Nanobody variants against a bacterial short-chain alcohol dehydrogenase

The nanobody covers a patch of helices and neighbouring loops on a bacterial short-chain alcohol dehydrogenase, where aromatic and aliphatic side chains lie among charged ones. Nothing here is measured: structures and outcomes alike are computational predictions.

Target sequence: MIAHAVASDVSSADGCQAIIEAAAALGGADIFVSNAGTGSNETVAEAPDEKWYSYWDLHVMAAVRLSRSLADQMEVKGGGAMLMNVSICAVQPLWYEPIYNVTKAALLMFGKCLSVEMIKRNIRVNTLNPGLIRTPDWEKTARELAGDGWEDYLQKVADDNADIRRFGTIEELADFCVFLCSPRASYSVGSAYHVDGGMLKTV

Starting binder sequence: QWQLVESGGGLVQAGGSLRLSCTASGFTFRGHDMGWYRQTAGNEREWVAFIDKDDTIGYADSVKGRFTISRDNAKNTVYLQMNSLKPEDTAVYYCAALYVFSLGLSWGQGTPVTVSS

In silico complex, binder last:
Amino acid sequence: MIAHAVASDVSSADGCQAIIEAAAALGGADIFVSNAGTGSNETVAEAPDEKWYSYWDLHVMAAVRLSRSLADQMEVKGGGAMLMNVSICAVQPLWYEPIYNVTKAALLMFGKCLSVEMIKRNIRVNTLNPGLIRTPDWEKTARELAGDGWEDYLQKVADDNADIRRFGTIEELADFCVFLCSPRASYSVGSAYHVDGGMLKTV
Amino acid sequence: QWQLVESGGGLVQAGGSLRLSCTASGFTFRGHDMGWYRQTAGNEREWVAFIDKDDTIGYADSVKGRFTISRDNAKNTVYLQMNSLKPEDTAVYYCAALYVFSLGLSWGQGTPVTVSS
Repeated sequence: MIAHAVASDVSSADGCQAIIEAAAALGGADIFVSNAGTGSNETVAEAPDEKWYSYWDLHVMAAVRLSRSLADQMEVKGGGAMLMNVSICAVQPLWYEPIYNVTKAALLMFGKCLSVEMIKRNIRVNTLNPGLIRTPDWEKTARELAGDGWEDYLQKVADDNADIRRFGTIEELADFCVFLCSPRASYSVGSAYHVDGGMLKTV
Repeated sequence: QWQLVESGGGLVQAGGSLRLSCTASGFTFRGHDMGWYRQTAGNEREWVAFIDKDDTIGYADSVKGRFTISRDNAKNTVYLQMNSLKPEDTAVYYCAALYVFSLGLSWGQGTPVTVSS
């Protein structure tokens, strides 16, 4: 496996351009996964406007800028696939992160709007809404918070939030990502897919 | 911007008591997991106690029976009552908060505690 890293700030047009150029130099993109993002913590009453603009650039404009240019590369190659990594928070908000929730909801709608245009170029676009995924970052956070009780802490988080009463694995999420980007998902167009162990209560 | 501010540290003789407070501004403690930690010079930060959003509590073995963590959601404050203090308890004490699904702890600036023999 060959990997090529491009260190750049995708919240800016220049940072996105650097990635677009790097992809072109490697023969053009076939699959685009939009995964850049980070959580927020604020109240609507106290959040400064600049924080709203910053997260809009990161969660929404990064996807806009990258997708429109990478679509050209995909079309020249006969088509492709795009996946927007959103969050269950786009449809069921967590109370402490209104900026994250709103910008992820915008990304969810953007994925649908993009799909309507991209299918005409033989490019499928779908979105993914993960719930609780057991990552090294989750384990690190639990150890920092709860010390020796960290495993019991994680189990309680799962019990409180996911109907399946466990975290999903990175592999469970990755398998779904691979499927959606593959030709075997050829009829999956413009759809949102939840991978959340039943955490969402919305319909 | 929200923040965490510790207070109540100071100098105390061995066997004495201190009560540390950690107050949040810019957000509500309700729904958050909170912890107390301490650090001596040249060492990693050490977990002392935690209290989750449902008041489930844990303590490090070194402080069990001497320290008590509690929270007052109406005041956005978490407390650490430290009794029977020993010179080994000398450290800078930090509080931290975990927001659900927002990975990584948010930290206060710390309050120094010195226990003299």

Numbering runs sequentially along each chain, with no antibody scheme. At the start, the binder's CDR3 reaches from target loop residues Asn41 and Tyr96 to the helical stretch bearing Trp138, Thr141 and Leu145. CDR1 lies against target Trp95, CDR2 forms salt bridges with target Lys156 and Asp160, and framework residues Tyr37 and Trp47 hydrogen-bond to the target backbone around Leu145. Each step mutates the best design so far, the parent, and is compared with it.

The first step combines G31L and L105F, and the modelled interface improves greatly. In CDR1, Gly31 only grazes target Trp95, whereas leucine rests against it. In CDR3, Phe105 keeps the leucine's contacts with target Glu144 and Leu145 and adds Thr141. Both mutations plausibly bury more surface, though their shares cannot be separated. This variant becomes the parent.

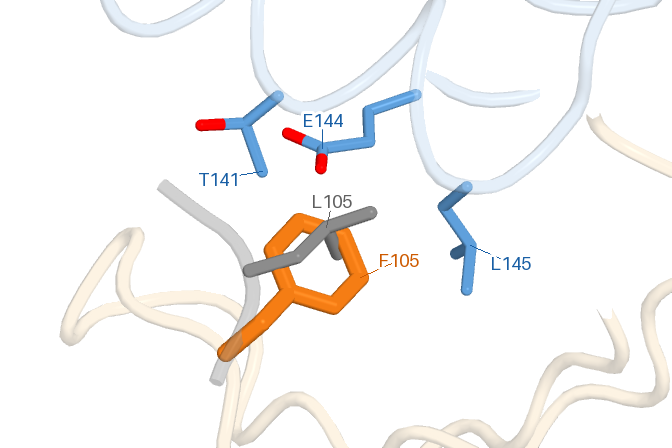
L105F beside target Thr141, Glu144 and Leu145, with the old side chain gray, the new one orange and target residues blue. Throughout, dashed lines are the polar contacts of just the one model drawn; the description keeps to bonds found in a majority of the models.

With D54S and S102I, the modelled interface deteriorates sharply. In the parent, Asp54 forms a salt bridge with target Lys156, and Ser102 touches target Asn41. The variant cannot be placed reliably, so lost charge pairing and crowding by isoleucine are only possible explanations. Neither mutation is kept.

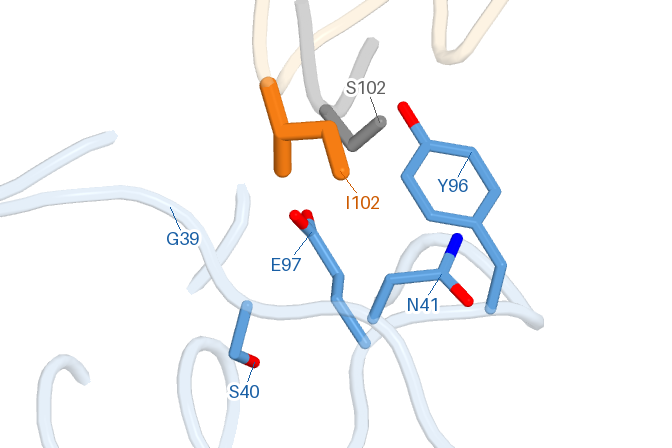
S102I near target Gly39, Ser40 and Asn41.

V100I and F105Y make the modelled interface much worse. The parent's Val100 sits among target Trp138, Tyr153 and Val157, and isoleucine loses Tyr153. Binder Tyr105 retains the phenylalanine's contacts and adds hydrogen bonds to the target backbone at Thr141 and Leu145, while binder Tyr99 loses its bond to the backbone of target Trp95. The new bonds may not repay the cost of burying a hydroxyl and disturbing the packing. The parent stays.

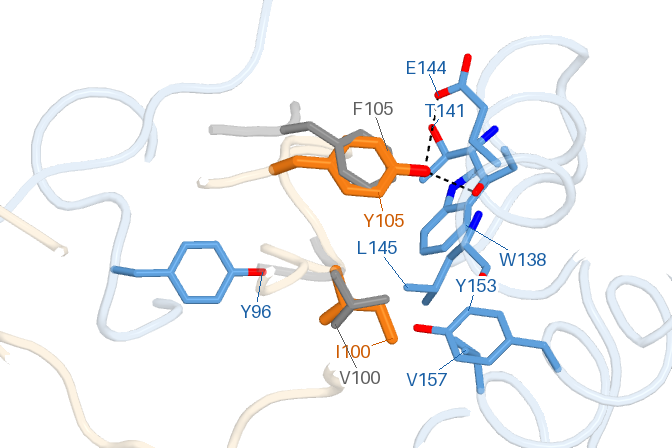
F105Y and V100I with target Trp138, Thr141, Leu145, Tyr153 and Val157.

Next come L31I and V100W, and the modelled interface deteriorates. Binder Ile31 still meets target Trp95, while Trp100 trades target Tyr153 for Asn161. Its CDR3 neighbours also change partners, Tyr99 leaving target Trp95 and Phe101 leaving target Trp138, which suggests that the large ring displaces the loop. Both mutations are dropped.

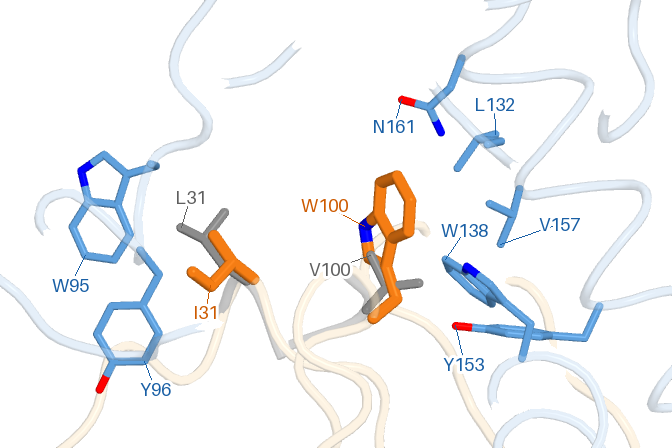
V100W and L31I with target Trp95, Trp138, Tyr153 and Asn161.

With T56V and G104K, the modelled interface improves. Val56 in CDR2 leans on target Lys156, which threonine scarcely reaches. Gly104 in CDR3 has no stable partner, but lysine extends to target Thr38 and Gly39 and hydrogen-bonds to Thr38. Either the better packing or the added hold on this loop could explain the gain, and both mutations are carried forward.

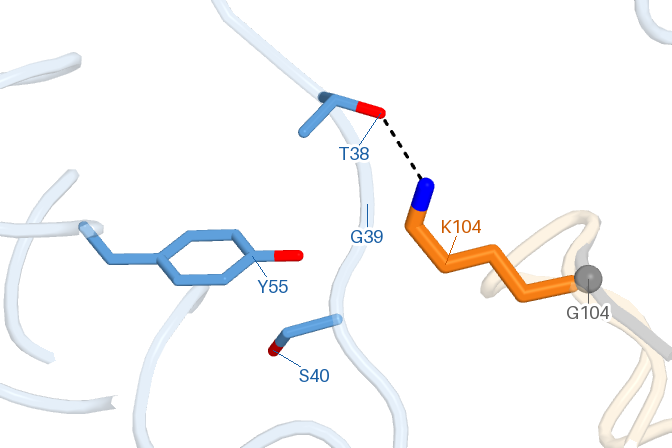
G104K near target Thr38, Gly39, Ser40 and Tyr55.

Pairing G26L with L98M worsens the modelled interface. Binder Gly26 is at the very edge, near target Glu46, and leucine finds no lasting contact there. Binder Leu98 touches target Thr141 and Leu145, but methionine holds only Thr141, so the branched side chain may fit this helix better. The parent is retained.

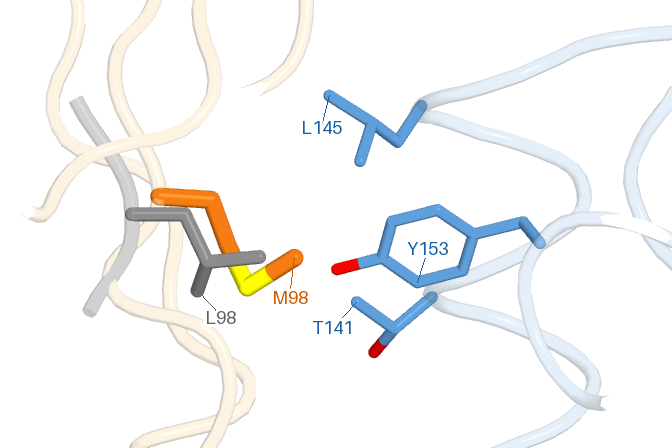
L98M beside target Thr141, Leu145 and Tyr153.

The next step makes T28I and F101W, and the modelled interface improves. Binder Ile28 gives up threonine's side-chain hydrogen bond to target Tyr96 but keeps the backbone bond and the packing, and adds target Thr43 and Trp95. Binder Trp101 occupies the phenylalanine's site among target Leu94, Leu132, Trp138 and Asn161, and also reaches Met199. Fuller coverage of these largely nonpolar surfaces is a likely reason. Both mutations join the parent.

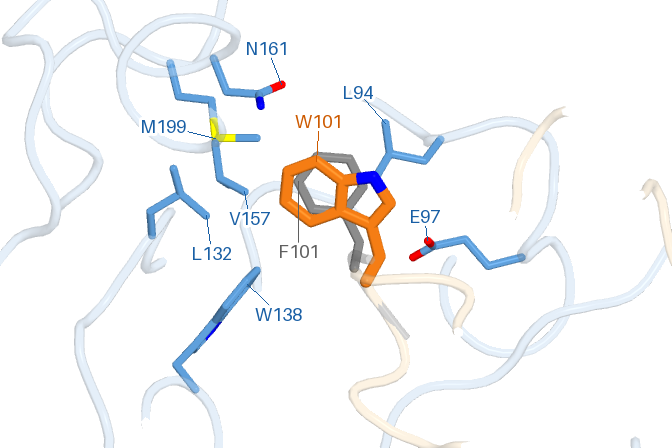
F101W among target Leu94, Leu132, Trp138, Asn161 and Met199.

F50G and L103E bring a severe deterioration of the modelled interface. The parent's Phe50 covers target Leu145 and Ala146, and its Leu103 lies against target Asp137, Trp138 and Thr141. No dependable arrangement emerges for the variant. Glutamate might be repelled by target Asp137, and glycine might leave a gap or loosen CDR2. The pair is set aside.

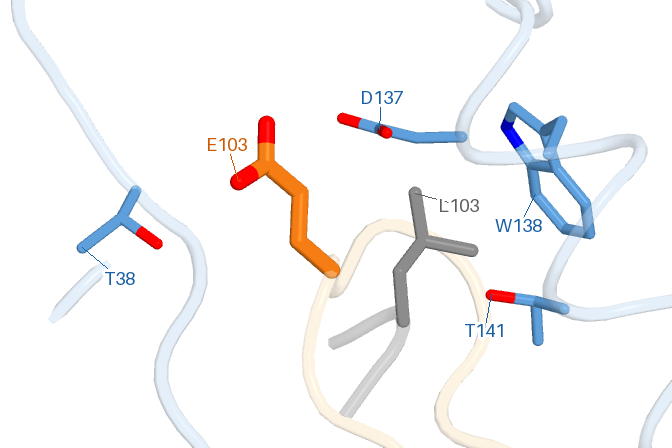
L103E near target Asp137, Trp138 and Thr141.

After L31G and Y99R, the modelled interface deteriorates greatly. Returning binder position 31 to glycine removes its contact with target Tyr96 and most of that with Trp95. Binder Tyr99 touches target Asn41, Tyr96 and Glu97 and hydrogen-bonds to Glu97, whereas arginine keeps only Asn41. Both mutations thus strip contacts from the same target loop, the probable cause, and neither is kept.

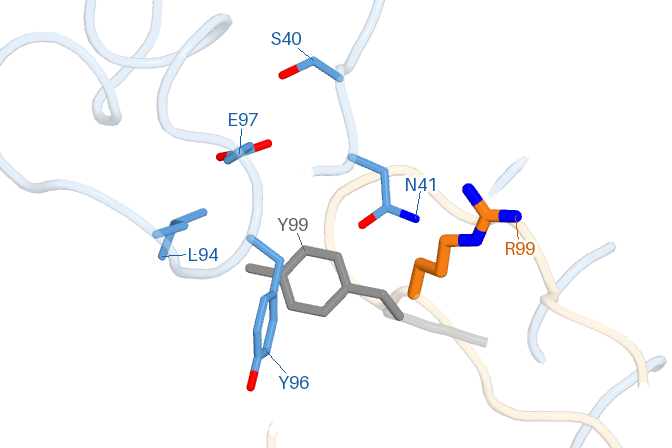
Y99R beside target Asn41, Tyr96 and Glu97.

R30S and F50M leave the modelled interface essentially unchanged. Binder Arg30 only brushes target Trp95, so serine has little to lose. Binder Met50 covers target Leu145 and Ala146 as phenylalanine does, and also reaches Tyr153 without evident benefit. The parent stands.

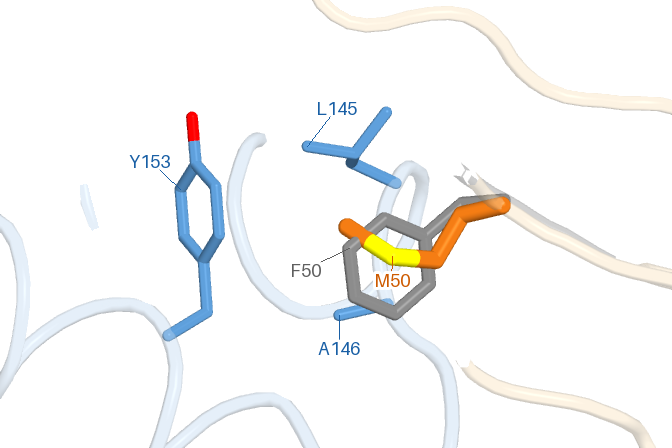
F50M with target Leu145, Ala146 and Tyr153.

When V56Y is combined with Y99I, the modelled interface deteriorates markedly. Binder Tyr56 keeps valine's contact with target Lys156, but Ile99 retains only target Tyr96, losing Asn41 and the hydrogen bond to Glu97. Binder Ile28 and Leu31 also shed contacts, so Tyr99 may help seat CDR1 as well. The parent is unchanged.

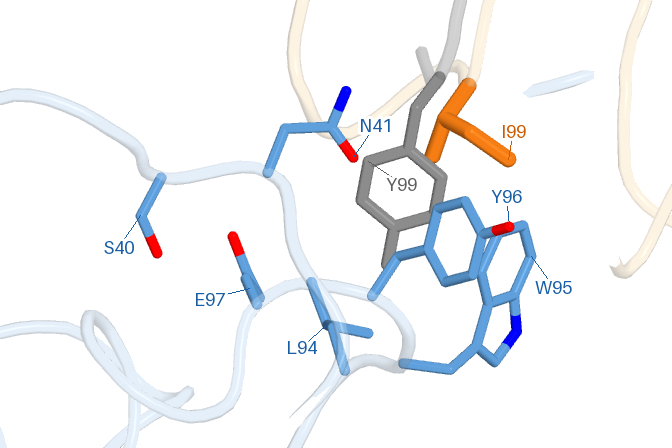
Y99I near target Asn41, Trp95, Tyr96 and Glu97.

With D54H and K104I, the modelled interface becomes far worse. The parent's Asp54 pairs with target Lys156, and its Lys104 now hydrogen-bonds to target Thr38, Tyr55 and the backbone of Gly39. Histidine lacks the negative charge and an isoleucine side chain cannot donate hydrogen bonds, so either loss could matter, but the variant's placement is too uncertain to tell. Neither goes forward.

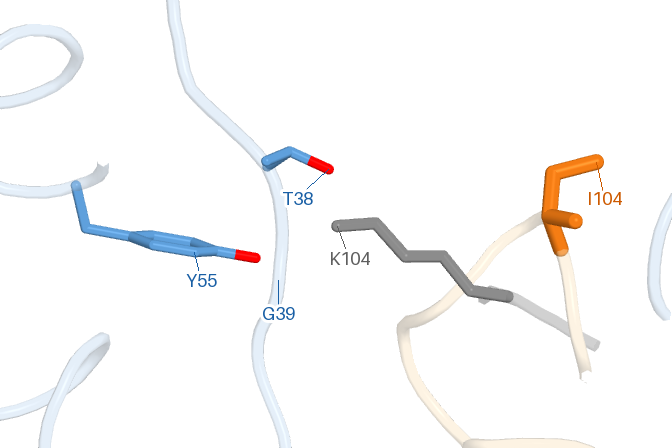
K104I, laid onto the parent's pose, with target Thr38, Gly39 and Tyr55.

Introducing G26A and F50N makes little difference to the modelled interface. Binder Ala26 has no steady partner, where glycine skims target Glu46. Binder Asn50 still meets target Leu145 and Ala146, while nearby framework contacts rearrange. Position 50 apparently does not require an aromatic ring. The parent remains in place.

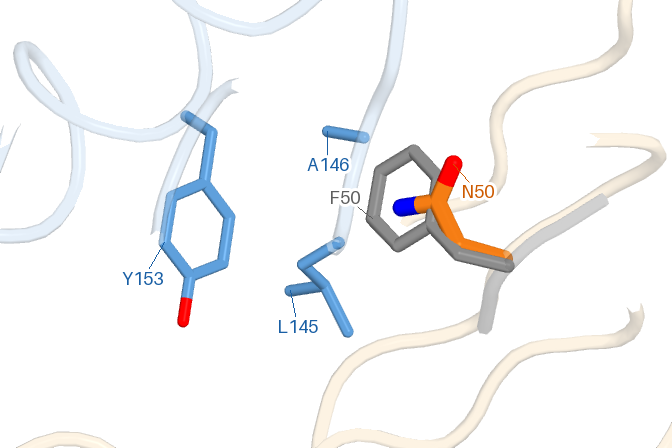
F50N beside target Leu145, Ala146 and Tyr153.

L98F is then paired with Y99R, and the modelled interface deteriorates steeply. Binder Phe98 adds target Tyr153 to the leucine's contacts, but binder Val100 loses that same residue. Binder Arg99 forms a salt bridge with target Glu97 and a hydrogen bond to the Trp95 backbone, yet leaves Asn41, and CDR1 again loses contacts. Even a charge-paired arginine seems a poor substitute for tyrosine, although Phe98 may share the blame. Both are discarded.

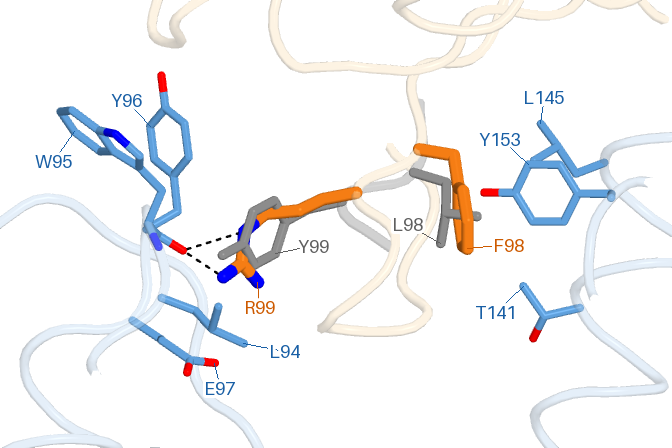
Y99R and L98F with target Trp95, Tyr96, Glu97, Leu145 and Tyr153.

W101S and K104S cause a large deterioration in the modelled interface. Binder Ser101 abandons the tryptophan's hydrophobic site and hydrogen-bonds to target Glu97 and the backbone of Ser40. Binder Ser104 keeps none of the lysine's contacts, and Ile28 and Leu31 come away from target Trp95. The serines are probably too short to stand in for these long side chains, and the parent is kept.

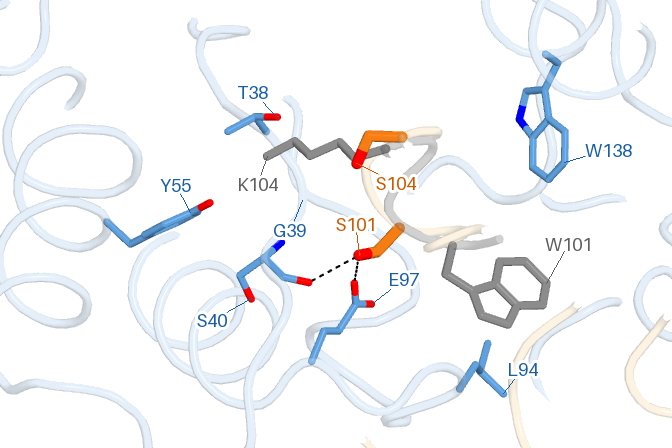
W101S and K104S with target Thr38, Ser40, Tyr55, Glu97 and Trp138.

With L98F and F105R, the modelled interface deteriorates. Binder Phe98 keeps target Thr141 and Leu145 and adds Glu144. Binder Arg105 hydrogen-bonds to target Thr141 and forms a salt bridge with Glu144, but no longer covers Leu145. The polar gains may not offset the lost ring, though Phe98 appears in another losing pair and could contribute. Neither mutation is adopted.

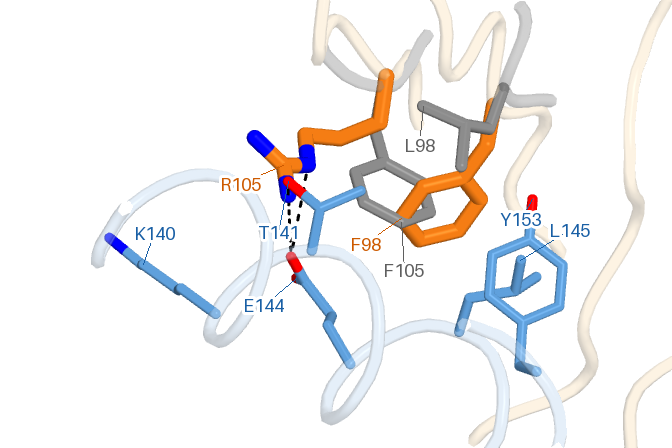
F105R and L98F beside target Thr141, Glu144 and Leu145.

The best design overall carries T28I, G31L, T56V, F101W, G104K and L105F. Its modelled interface is greatly improved over the start and is predicted with confidence.

Final binder sequence: QWQLVESGGGLVQAGGSLRLSCTASGFIFRLHDMGWYRQTAGNEREWVAFIDKDDVIGYADSVKGRFTISRDNAKNTVYLQMNSLKPEDTAVYYCAALYVWSLKFSWGQGTPVTVSS

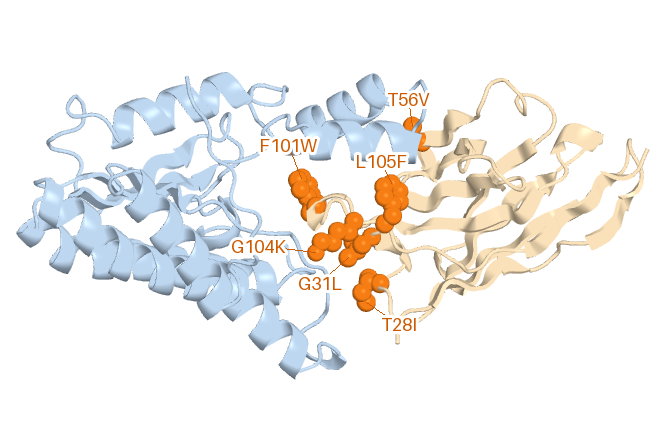
The whole final complex, with the target pale blue, the binder pale orange and side chains that differ from the start as orange spheres.

Because the mutations come in pairs, the preferences at single positions are inferences. The predictions favor a binder that covers the target's Trp95 and Tyr96 with aliphatic side chains, Ile28 and Leu31, and sets Tyr99 alongside to hydrogen-bond with target Glu97. In the rest of CDR3 they favor a large aromatic at 101 for the site around target Leu94, Leu132 and Trp138, with Leu98, Val100, Leu103 and Phe105 against the helices. The favored charges have specific partners: binder Lys104 with target Thr38, Gly39 and Tyr55, and binder Asp54 with target Lys156, which binder Val56 also touches.

Binder positions 26, 30 and 50 look more tolerant, although the variants containing Leu26 or Gly50 fare worse. The predictions argue against replacing the binder's Tyr99, shrinking 31 or 101, removing the lysine at 104, adding bulk at 98, 100 or 102, or placing an acid at 103 near target Asp137. On this surface, they do not favor new hydrogen bonds or salt bridges that come at the expense of existing nonpolar packing.